Mutating a minibinder against the bacterial UPF0225 protein H0X38_07640

Target sequence: MNTSTSPAITLADDAPCACTSGKTFAACCAPYLRGSAPAPTAEALMRSRYSAYVLNQIDYIAATDHPSRRGEFNREAAVAWATKSQWQGLEVVATEAGGADDQIGMVEFIARFHLNGADHAHRERSEFSRVEGRWHYVDGQTPTQKPFVKSEPAPGRNDPCHCGSGKKFKKCHGA

Starting binder sequence: QIAYLYLLFDKLQENMTVEEIREIARRFIEHLKNPRRRRILRRFLRYMYPMTPEEAREEFRKIIEEFIEEEERQ

Predicted starting complex, target first:
Amino acid sequence: MNTSTSPAITLADDAPCACTSGKTFAACCAPYLRGSAPAPTAEALMRSRYSAYVLNQIDYIAATDHPSRRGEFNREAAVAWATKSQWQGLEVVATEAGGADDQIGMVEFIARFHLNGADHAHRERSEFSRVEGRWHYVDGQTPTQKPFVKSEPAPGRNDPCHCGSGKKFKKCHGA
Amino acid sequence: QIAYLYLLFDKLQENMTVEEIREIARRFIEHLKNPRRRRILRRFLRYMYPMTPEEAREEFRKIIEEFIEEEERQ
Repeated sequence: MNTSTSPAITLADDAPCACTSGKTFAACCAPYLRGSAPAPTAEALMRSRYSAYVLNQIDYIAATDHPSRRGEFNREAAVAWATKSQWQGLEVVATEAGGADDQIGMVEFIARFHLNGADHAHRERSEFSRVEGRWHYVDGQTPTQKPFVKSEPAPGRNDPCHCGSGKKFKKCHGA
Repeated sequence: QIAYLYLLFDKLQENMTVEEIREIARRFIEHLKNPRRRRILRRFLRYMYPMTPEEAREEFRKIIEEFIEEEERQ
């Protein structure tokens, strides 16, 4: 397979963009991947990073990670994900802020790919922020597994307290 | 939590599915207070998709082993 041992994959300017936005590559992610323009919004950065994985342009992933993540980048792992996946598309589900005049943005997306005989839908709510005017990826969270309801199973709440008075337990007993 | 780290290390010697490894790692992140260790595990979770179960276990084991060594030097 030539993509597993070759340098970054190129895409024609008039081809559909790898990020599946429906635009041509030249009108979508190409300027950002080539460095001729910075991504103007958090969503544009997110789309360009997805395109970078599709095209095995891992230097772009490293360069657009927030500086606070410096030293945490694993190139071999990123290349493995990029080259072993058959990428099937990107869906941007929601954005919160992240516009051209914002300093922070959130993008929730689903990246779909086939890998090791299975289809995957990687959903992530990702934070982005500007550093010296350029958007960077800060961190992401996977989908929630538990409800957010505040009904908690109490441990020994209402234990008559066994400690201090500044707290419920301490005010009257030591337990 | 050195004792918990030892238990995780022993657990990772068993055959586990990728899903089991993911769930253990996710729960451990919620337990950790050290920001560097949390970032290491989040990166592991992001990049484990192309790993076989054996590769994922070995990588997670190496991470836990590093944490154990750090605790034992303090």

The site on the target, the UPF0225 protein H0X38_07640, spanned helices, strands and loops. Its helices supplied Y53, A77, A78, A80 and W81, and its strands supplied F113, L115, H120, H122, Y137 and the acidic E124 and D139. A loop carried R69, E72 and N74. All structures and outcomes were computed, not measured, with each effect drawn from comparing predicted interfaces.

The 74-residue binder met this site with its third helix. At the outset, binder R39, R42 and R46 formed salt bridges with target E72, D139 and E124, respectively, while binder R43 hydrogen-bonded to the backbone of target E72. Farther along, binder Y47, Y49 and P50 covered the more hydrophobic surface around target W81. Each round tested one binder mutation against the baseline, meaning the best design up to that point.

Round 1. P50Q lowered the predicted affinity. Binder P50, in helix 3, had rested against target A80 and L115, a nonpolar contact suited to its compact ring. Glutamine is longer and ends in an amide that needs hydrogen-bond partners, so it may have fitted poorly there. The model could not place the variant reliably, which left its contacts unknown. The starting design remained the baseline.

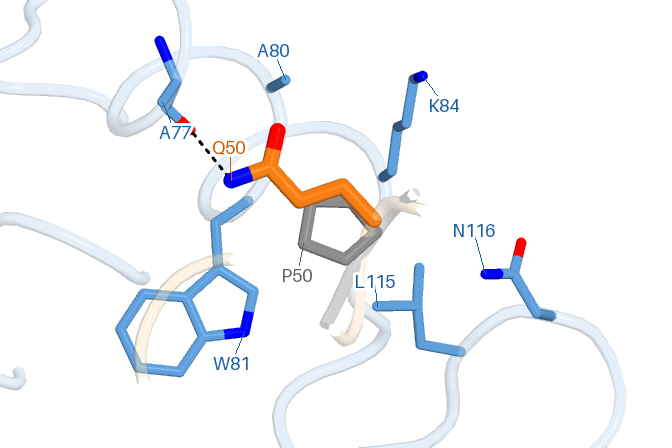
P50Q near target A80, W81 and L115, with the old side chain in gray, the new one in orange and target residues in blue. Throughout, dashed lines are the polar contacts of just the one model drawn; the text goes by what most predictions agree on, which may be fewer bonds.

Round 2. With P50F, the binder was less likely to bind, by the model. Phenylalanine kept the position nonpolar, but no dependable arrangement emerged to replace the proline's contacts with target A80 and L115. Since a polar and a hydrophobic replacement had both fared worse, their shared bulk was a plausible cause. The proline stayed.

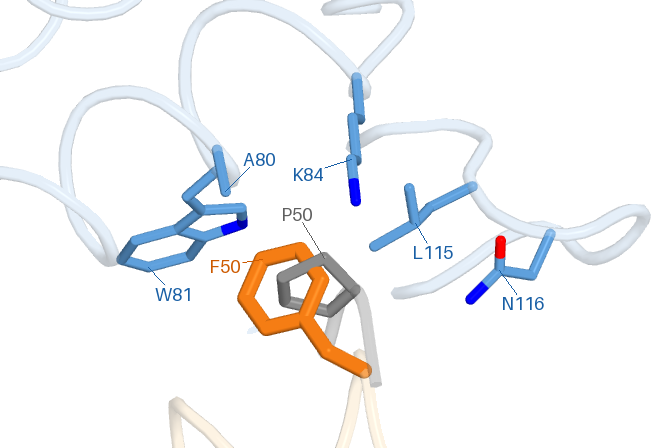
P50F beside target A80, W81, K84 and L115.

Round 3. Y49F was predicted to destabilize the complex and was dropped. Binder Y49, also in helix 3, had nestled among target W81, F113, H120 and H122 and made a hydrogen bond to H122. Phenylalanine preserves the ring and removes only the hydroxyl, yet the binder's placement became uncertain. This suggested that the polar tip helped anchor the ring.

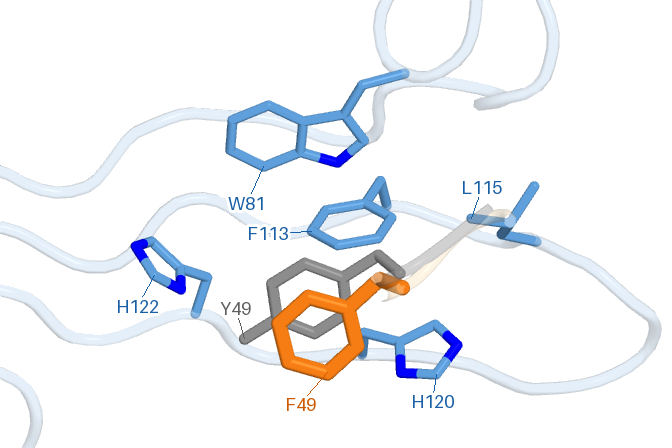
Y49F overlaid on the earlier design's pose, among target W81, F113, H120 and H122.

Round 4. Y49H was computed to be unfavorable. Histidine is aromatic and can form hydrogen bonds, but its ring is smaller and its polar atoms lie closer to the backbone. It probably could not both cover target W81 and F113 and reach H122 as tyrosine had, although the modelled complex was too uncertain to confirm this. The baseline kept Y49.

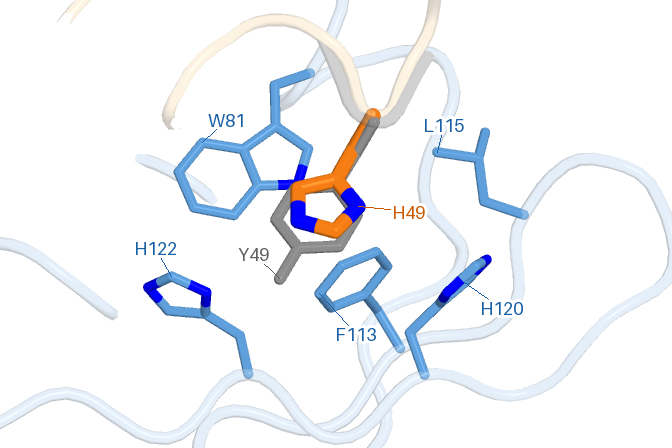
Y49H superimposed on the earlier design's pose, with target W81, F113, H120 and H122.

Round 5. Predicted affinity was lower with Y47K. Binder Y47, in helix 3, had lain against target A77, A78 and W81 while hydrogen-bonding to target Y53. Lysine exchanged that broad, flat surface for a flexible chain with a charged end, a likely mismatch for a largely nonpolar patch. No trustworthy binding geometry was found, and the mutation was discarded.

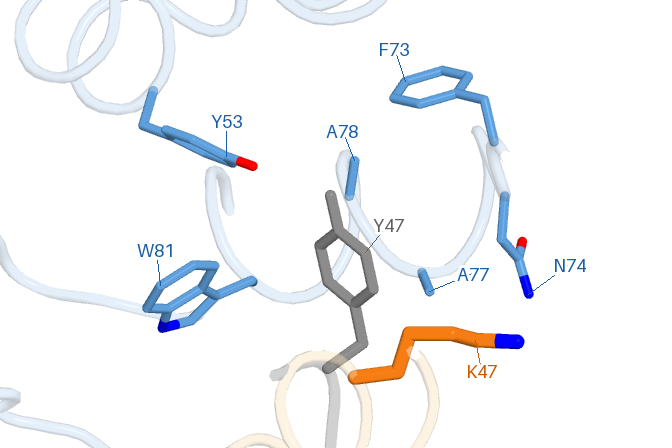
Y47K laid onto the earlier design's pose, near target Y53, A77, A78 and W81.

Round 6. P50A was predicted to stabilize the complex. Where proline had touched target A80 and L115, alanine touched A80 and W81, and its backbone hydrogen-bonded to target K84. The binder also moved on the target. Binder R39 traded its packing against target E72 for packing against R69 and D139, and binder R42 gained a hydrogen bond to the backbone of target G140. A small side chain, free of proline's backbone constraint, may have let the helix settle more comfortably. This variant became the baseline.

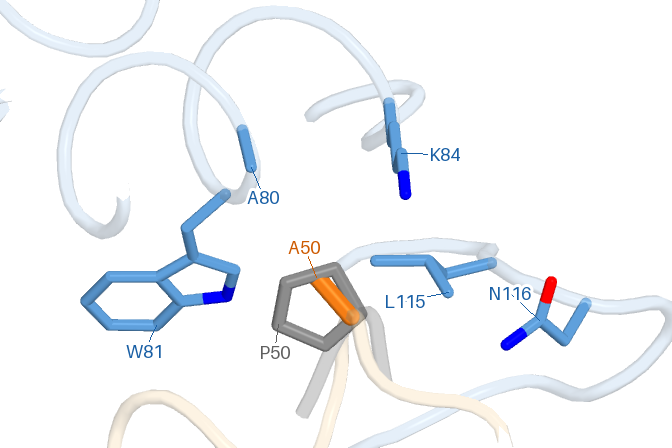
P50A with target A80, W81, K84 and L115.

Round 7. R39K made the binder far less likely to bind, by the model. Binder R39, toward the start of helix 3, had formed a salt bridge with target E72 and leaned against D139 and R69, despite sharing the latter's charge. Lysine kept the positive charge, but the model no longer settled on a reliable complex. Arginine's longer reach and flat guanidinium group, which can donate several hydrogen bonds, probably mattered beyond charge alone. R39 was retained.

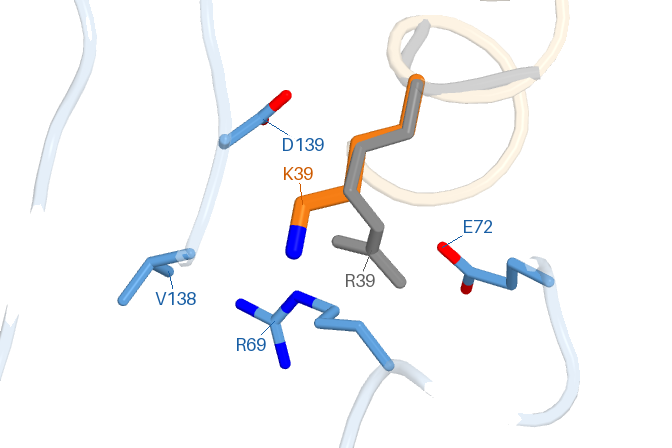
R39K placed on the earlier design's pose, beside target R69, E72 and D139.

Round 8. Y49M reduced the predicted affinity. Methionine kept the tyrosine's contacts with target F113 and H120 and its backbone hydrogen bond to N116, and it added a contact with L115. However, it lost the packing against W81 and H122 and the hydrogen bond to H122. New contacts from binder I40 to target E72 and from binder E59 to target N74 did not compensate. Together with rounds 3 and 4, this implied that the position needed both a full-sized ring and its hydroxyl, and tyrosine stayed.

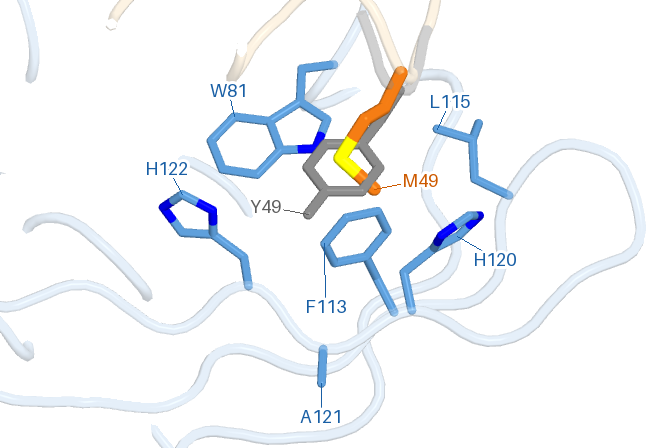
Y49M among target W81, F113, L115, H120 and H122.

Round 9. A50E was computed to be strongly unfavorable and was rejected. The alanine had fitted against target A80 and W81 with its backbone bonded to K84, whereas the glutamate variant could not be positioned with any certainty. Glutamate would bring both bulk and a charge that is costly to bury against nonpolar groups. As with glutamine and phenylalanine, limited room seemed the likeliest common explanation.

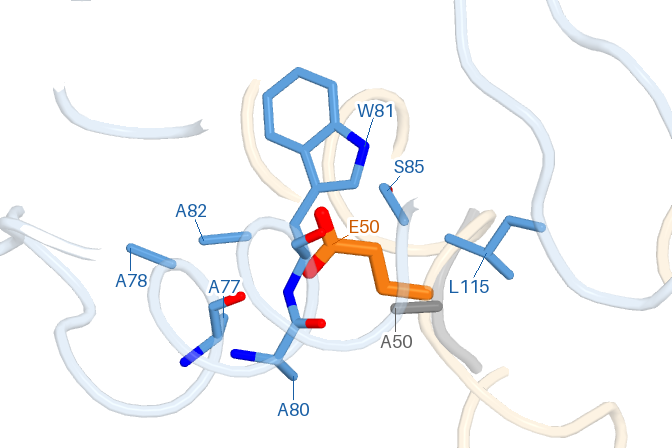
A50E overlaid on the earlier design's pose, near target A77, A80, W81 and L115.

Round 10. R42F raised the predicted affinity. Binder R42, in helix 3, had made a salt bridge with target D139, a hydrogen bond to the G140 backbone and a contact with Q141. Phenylalanine gave up the polar bonds but spread across target H122, E124, G140, Q141 and T142. Meanwhile, binder R39 took over the pairing with D139, and binder R43 formed a salt bridge with target E72, though it also came near the like-charged R69. A flat ring apparently suited this strand surface, perhaps helped by a neighbor satisfying the acid. F42 joined A50 in the baseline.

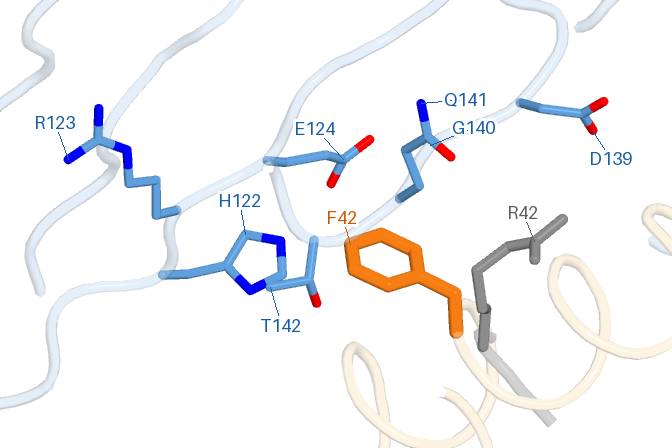
R42F beside target H122, E124, D139, G140, Q141 and T142.

Round 11. R39P was predicted to destabilize the complex. Proline still touched target R69 and D139, but the arginine's salt bridges to E72 and D139 were gone. Elsewhere, binder I40 met target E72 and binder R43 no longer sat near target R69, while binder R46 approached the like-charged target R49. As with lysine, losing the guanidinium group was a plausible cause, here showing that packing alone did not replace it. The baseline was unchanged.

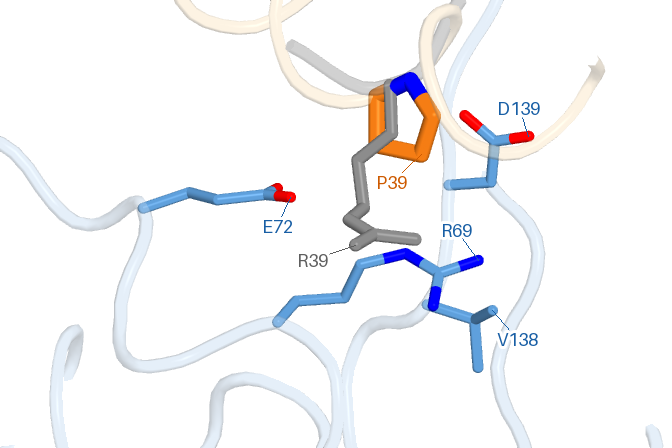
R39P with target R69, E72 and D139, the old binder laid onto the new pose.

Round 12. I64V left the predicted affinity about the same. This position in binder helix 4 made no lasting contact with the target as either isoleucine or valine, so removing a methyl group had little to act on. Binder R43 lost its proximity to target R69 and binder R46 its packing against target Y137, with no clear net effect. The mutation was not carried forward.

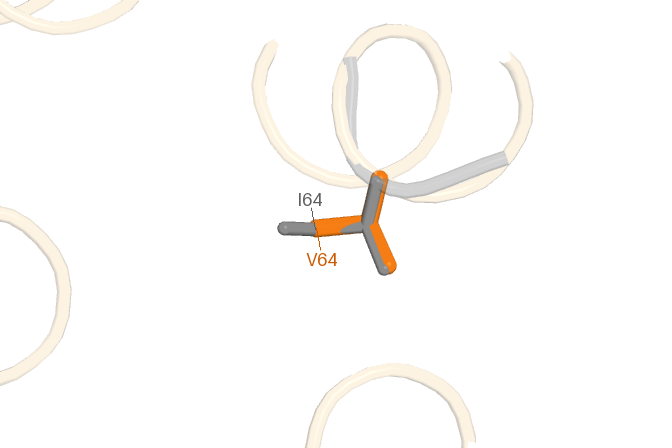
I64V, with no target residue close enough to be drawn.

Round 13. K11E was computed to be roughly neutral. Neither lysine nor glutamate at this position in binder helix 1 engaged the target consistently, which probably explained why a charge reversal was tolerated. Binder R43 lost both its salt bridge with target E72 and its closeness to R69, changes that may have offset each other. The baseline kept K11.

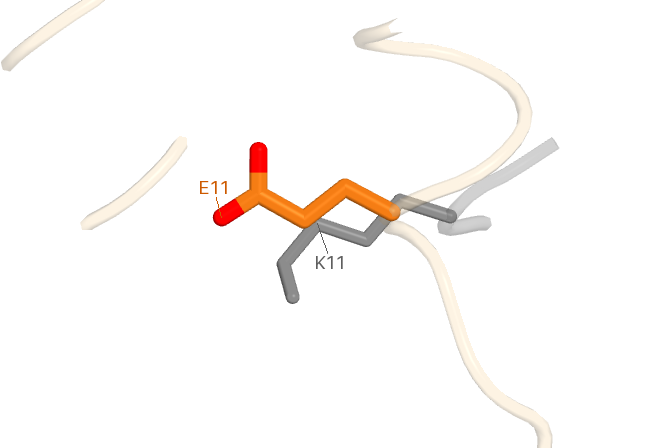
K11E, with the old binder laid onto the new pose and no target residue near enough to show.

Round 14. With R43Q, the binder was far more likely to bind, by the model. Binder R43, in helix 3, had paired with target E72 at the price of lying near the positive R69. The neutral glutamine instead hydrogen-bonded to the backbone of target E72 and N74, and the binder repositioned. Binder R38 gained a salt bridge with target D139 and a hydrogen bond to the G140 backbone, while binder R39 released D139 and bonded to the backbone of target S68. Binder F42 lost touch with target T142, and binder R46 stopped packing against target Y137. Relief of repulsion was unlikely to be the whole reason, since that proximity had also vanished in rounds 12 and 13 without benefit. The amide's fit to the loop backbone and the recruitment of R38 probably contributed. Q43 entered the baseline.

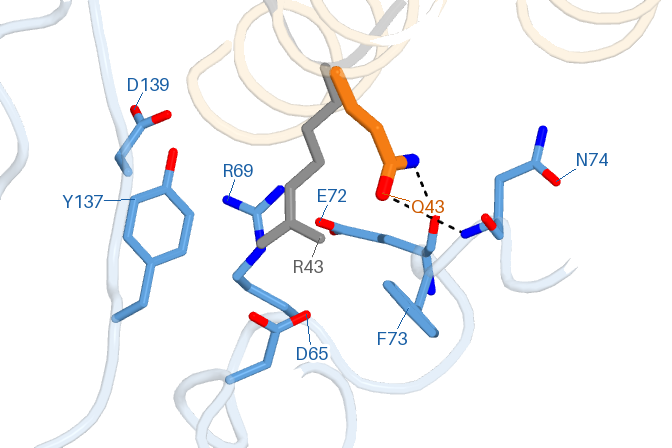
R43Q near target R69, E72, F73 and N74.

Round 15. By the model, K11F made binding neither clearly more nor less likely. Like the lysine it replaced in binder helix 1, phenylalanine found no persistent partner on the target, and the other contacts held. A large hydrophobic group apparently offered nothing without a surface to cover, so it was not adopted.

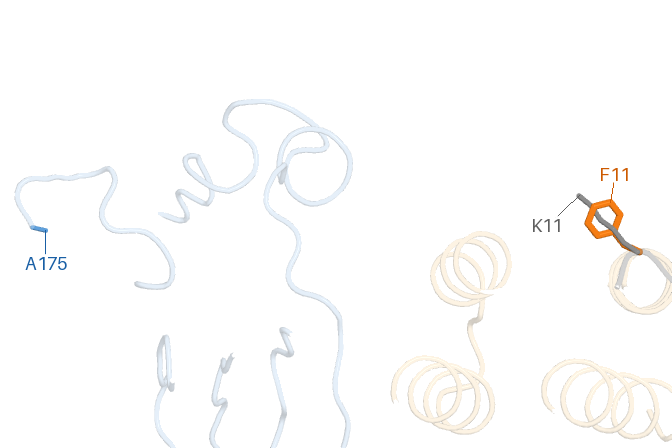
K11F with target A175.

Round 16. Predicted affinity was much lower with R38F. Binder R38, early in helix 3, had formed a salt bridge with target D139 and a hydrogen bond to the G140 backbone, whereas phenylalanine only touched Q141. Binder R39 resumed its pairing with D139, but binder Q43 lost its bond to the target N74 backbone, and binder Y49 lost both its packing and its hydrogen bond with target H122. The same substitution had been favorable at position 42, where the ring found a broad surface. Here it found little, and the polar bonds it removed may have been holding the whole helix in register. R38 stayed.

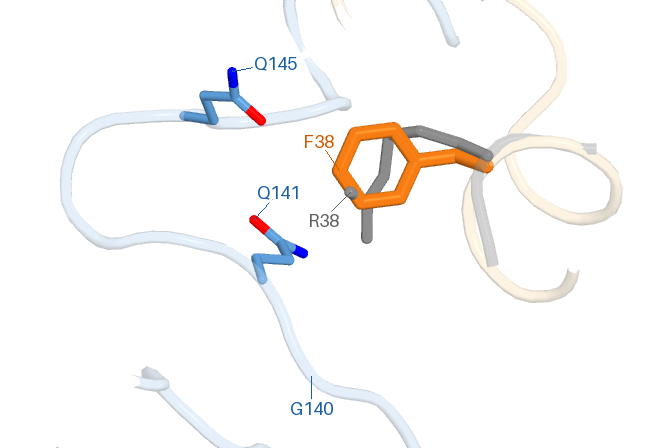
R38F near target G140 and Q141, with the old binder superimposed on the new pose.

The best design overall was the round 14 baseline, R42F/R43Q/P50A. It was computed to be far more favorable than the starting binder, and its interface was predicted with confidence.

Final binder sequence: QIAYLYLLFDKLQENMTVEEIREIARRFIEHLKNPRRRRILFQFLRYMYAMTPEEAREEFRKIIEEFIEEEERQ

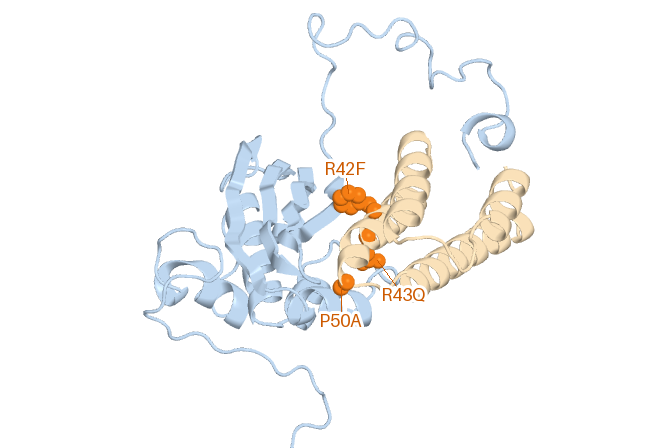
The whole final complex, with the target in pale blue, the binder in pale orange and the side chains that differ from the start as orange spheres.

For this target, the predictions favored a helix with charged anchors at one end and close aromatic packing at the other. They favored arginine at binder position 38, for target D139 and the G140 backbone, and at 39, for target E72 and the S68 backbone. In the middle, they preferred phenylalanine at 42, lying across target E124, G140 and Q141, and neutral glutamine at 43, bonding to the loop backbone at target E72 and N74. Around target W81, they favored tyrosine at 47 and 49, with hydrogen bonds to target Y53 and H122, respectively, and a small alanine at 50. Binder R46, paired with target E124, also belonged to the final interface, as did I40 and E59, but none of these was tested by mutation.

The predictions argued against bulky or charged residues at binder position 50, a positive charge at 43 beside target R69, and giving up the arginines at 38 and 39 or the tyrosines at 47 and 49, even for close relatives such as lysine at 39 or phenylalanine at 49. The mutations tried away from the interface, at 11 and 64, brought no computed advantage.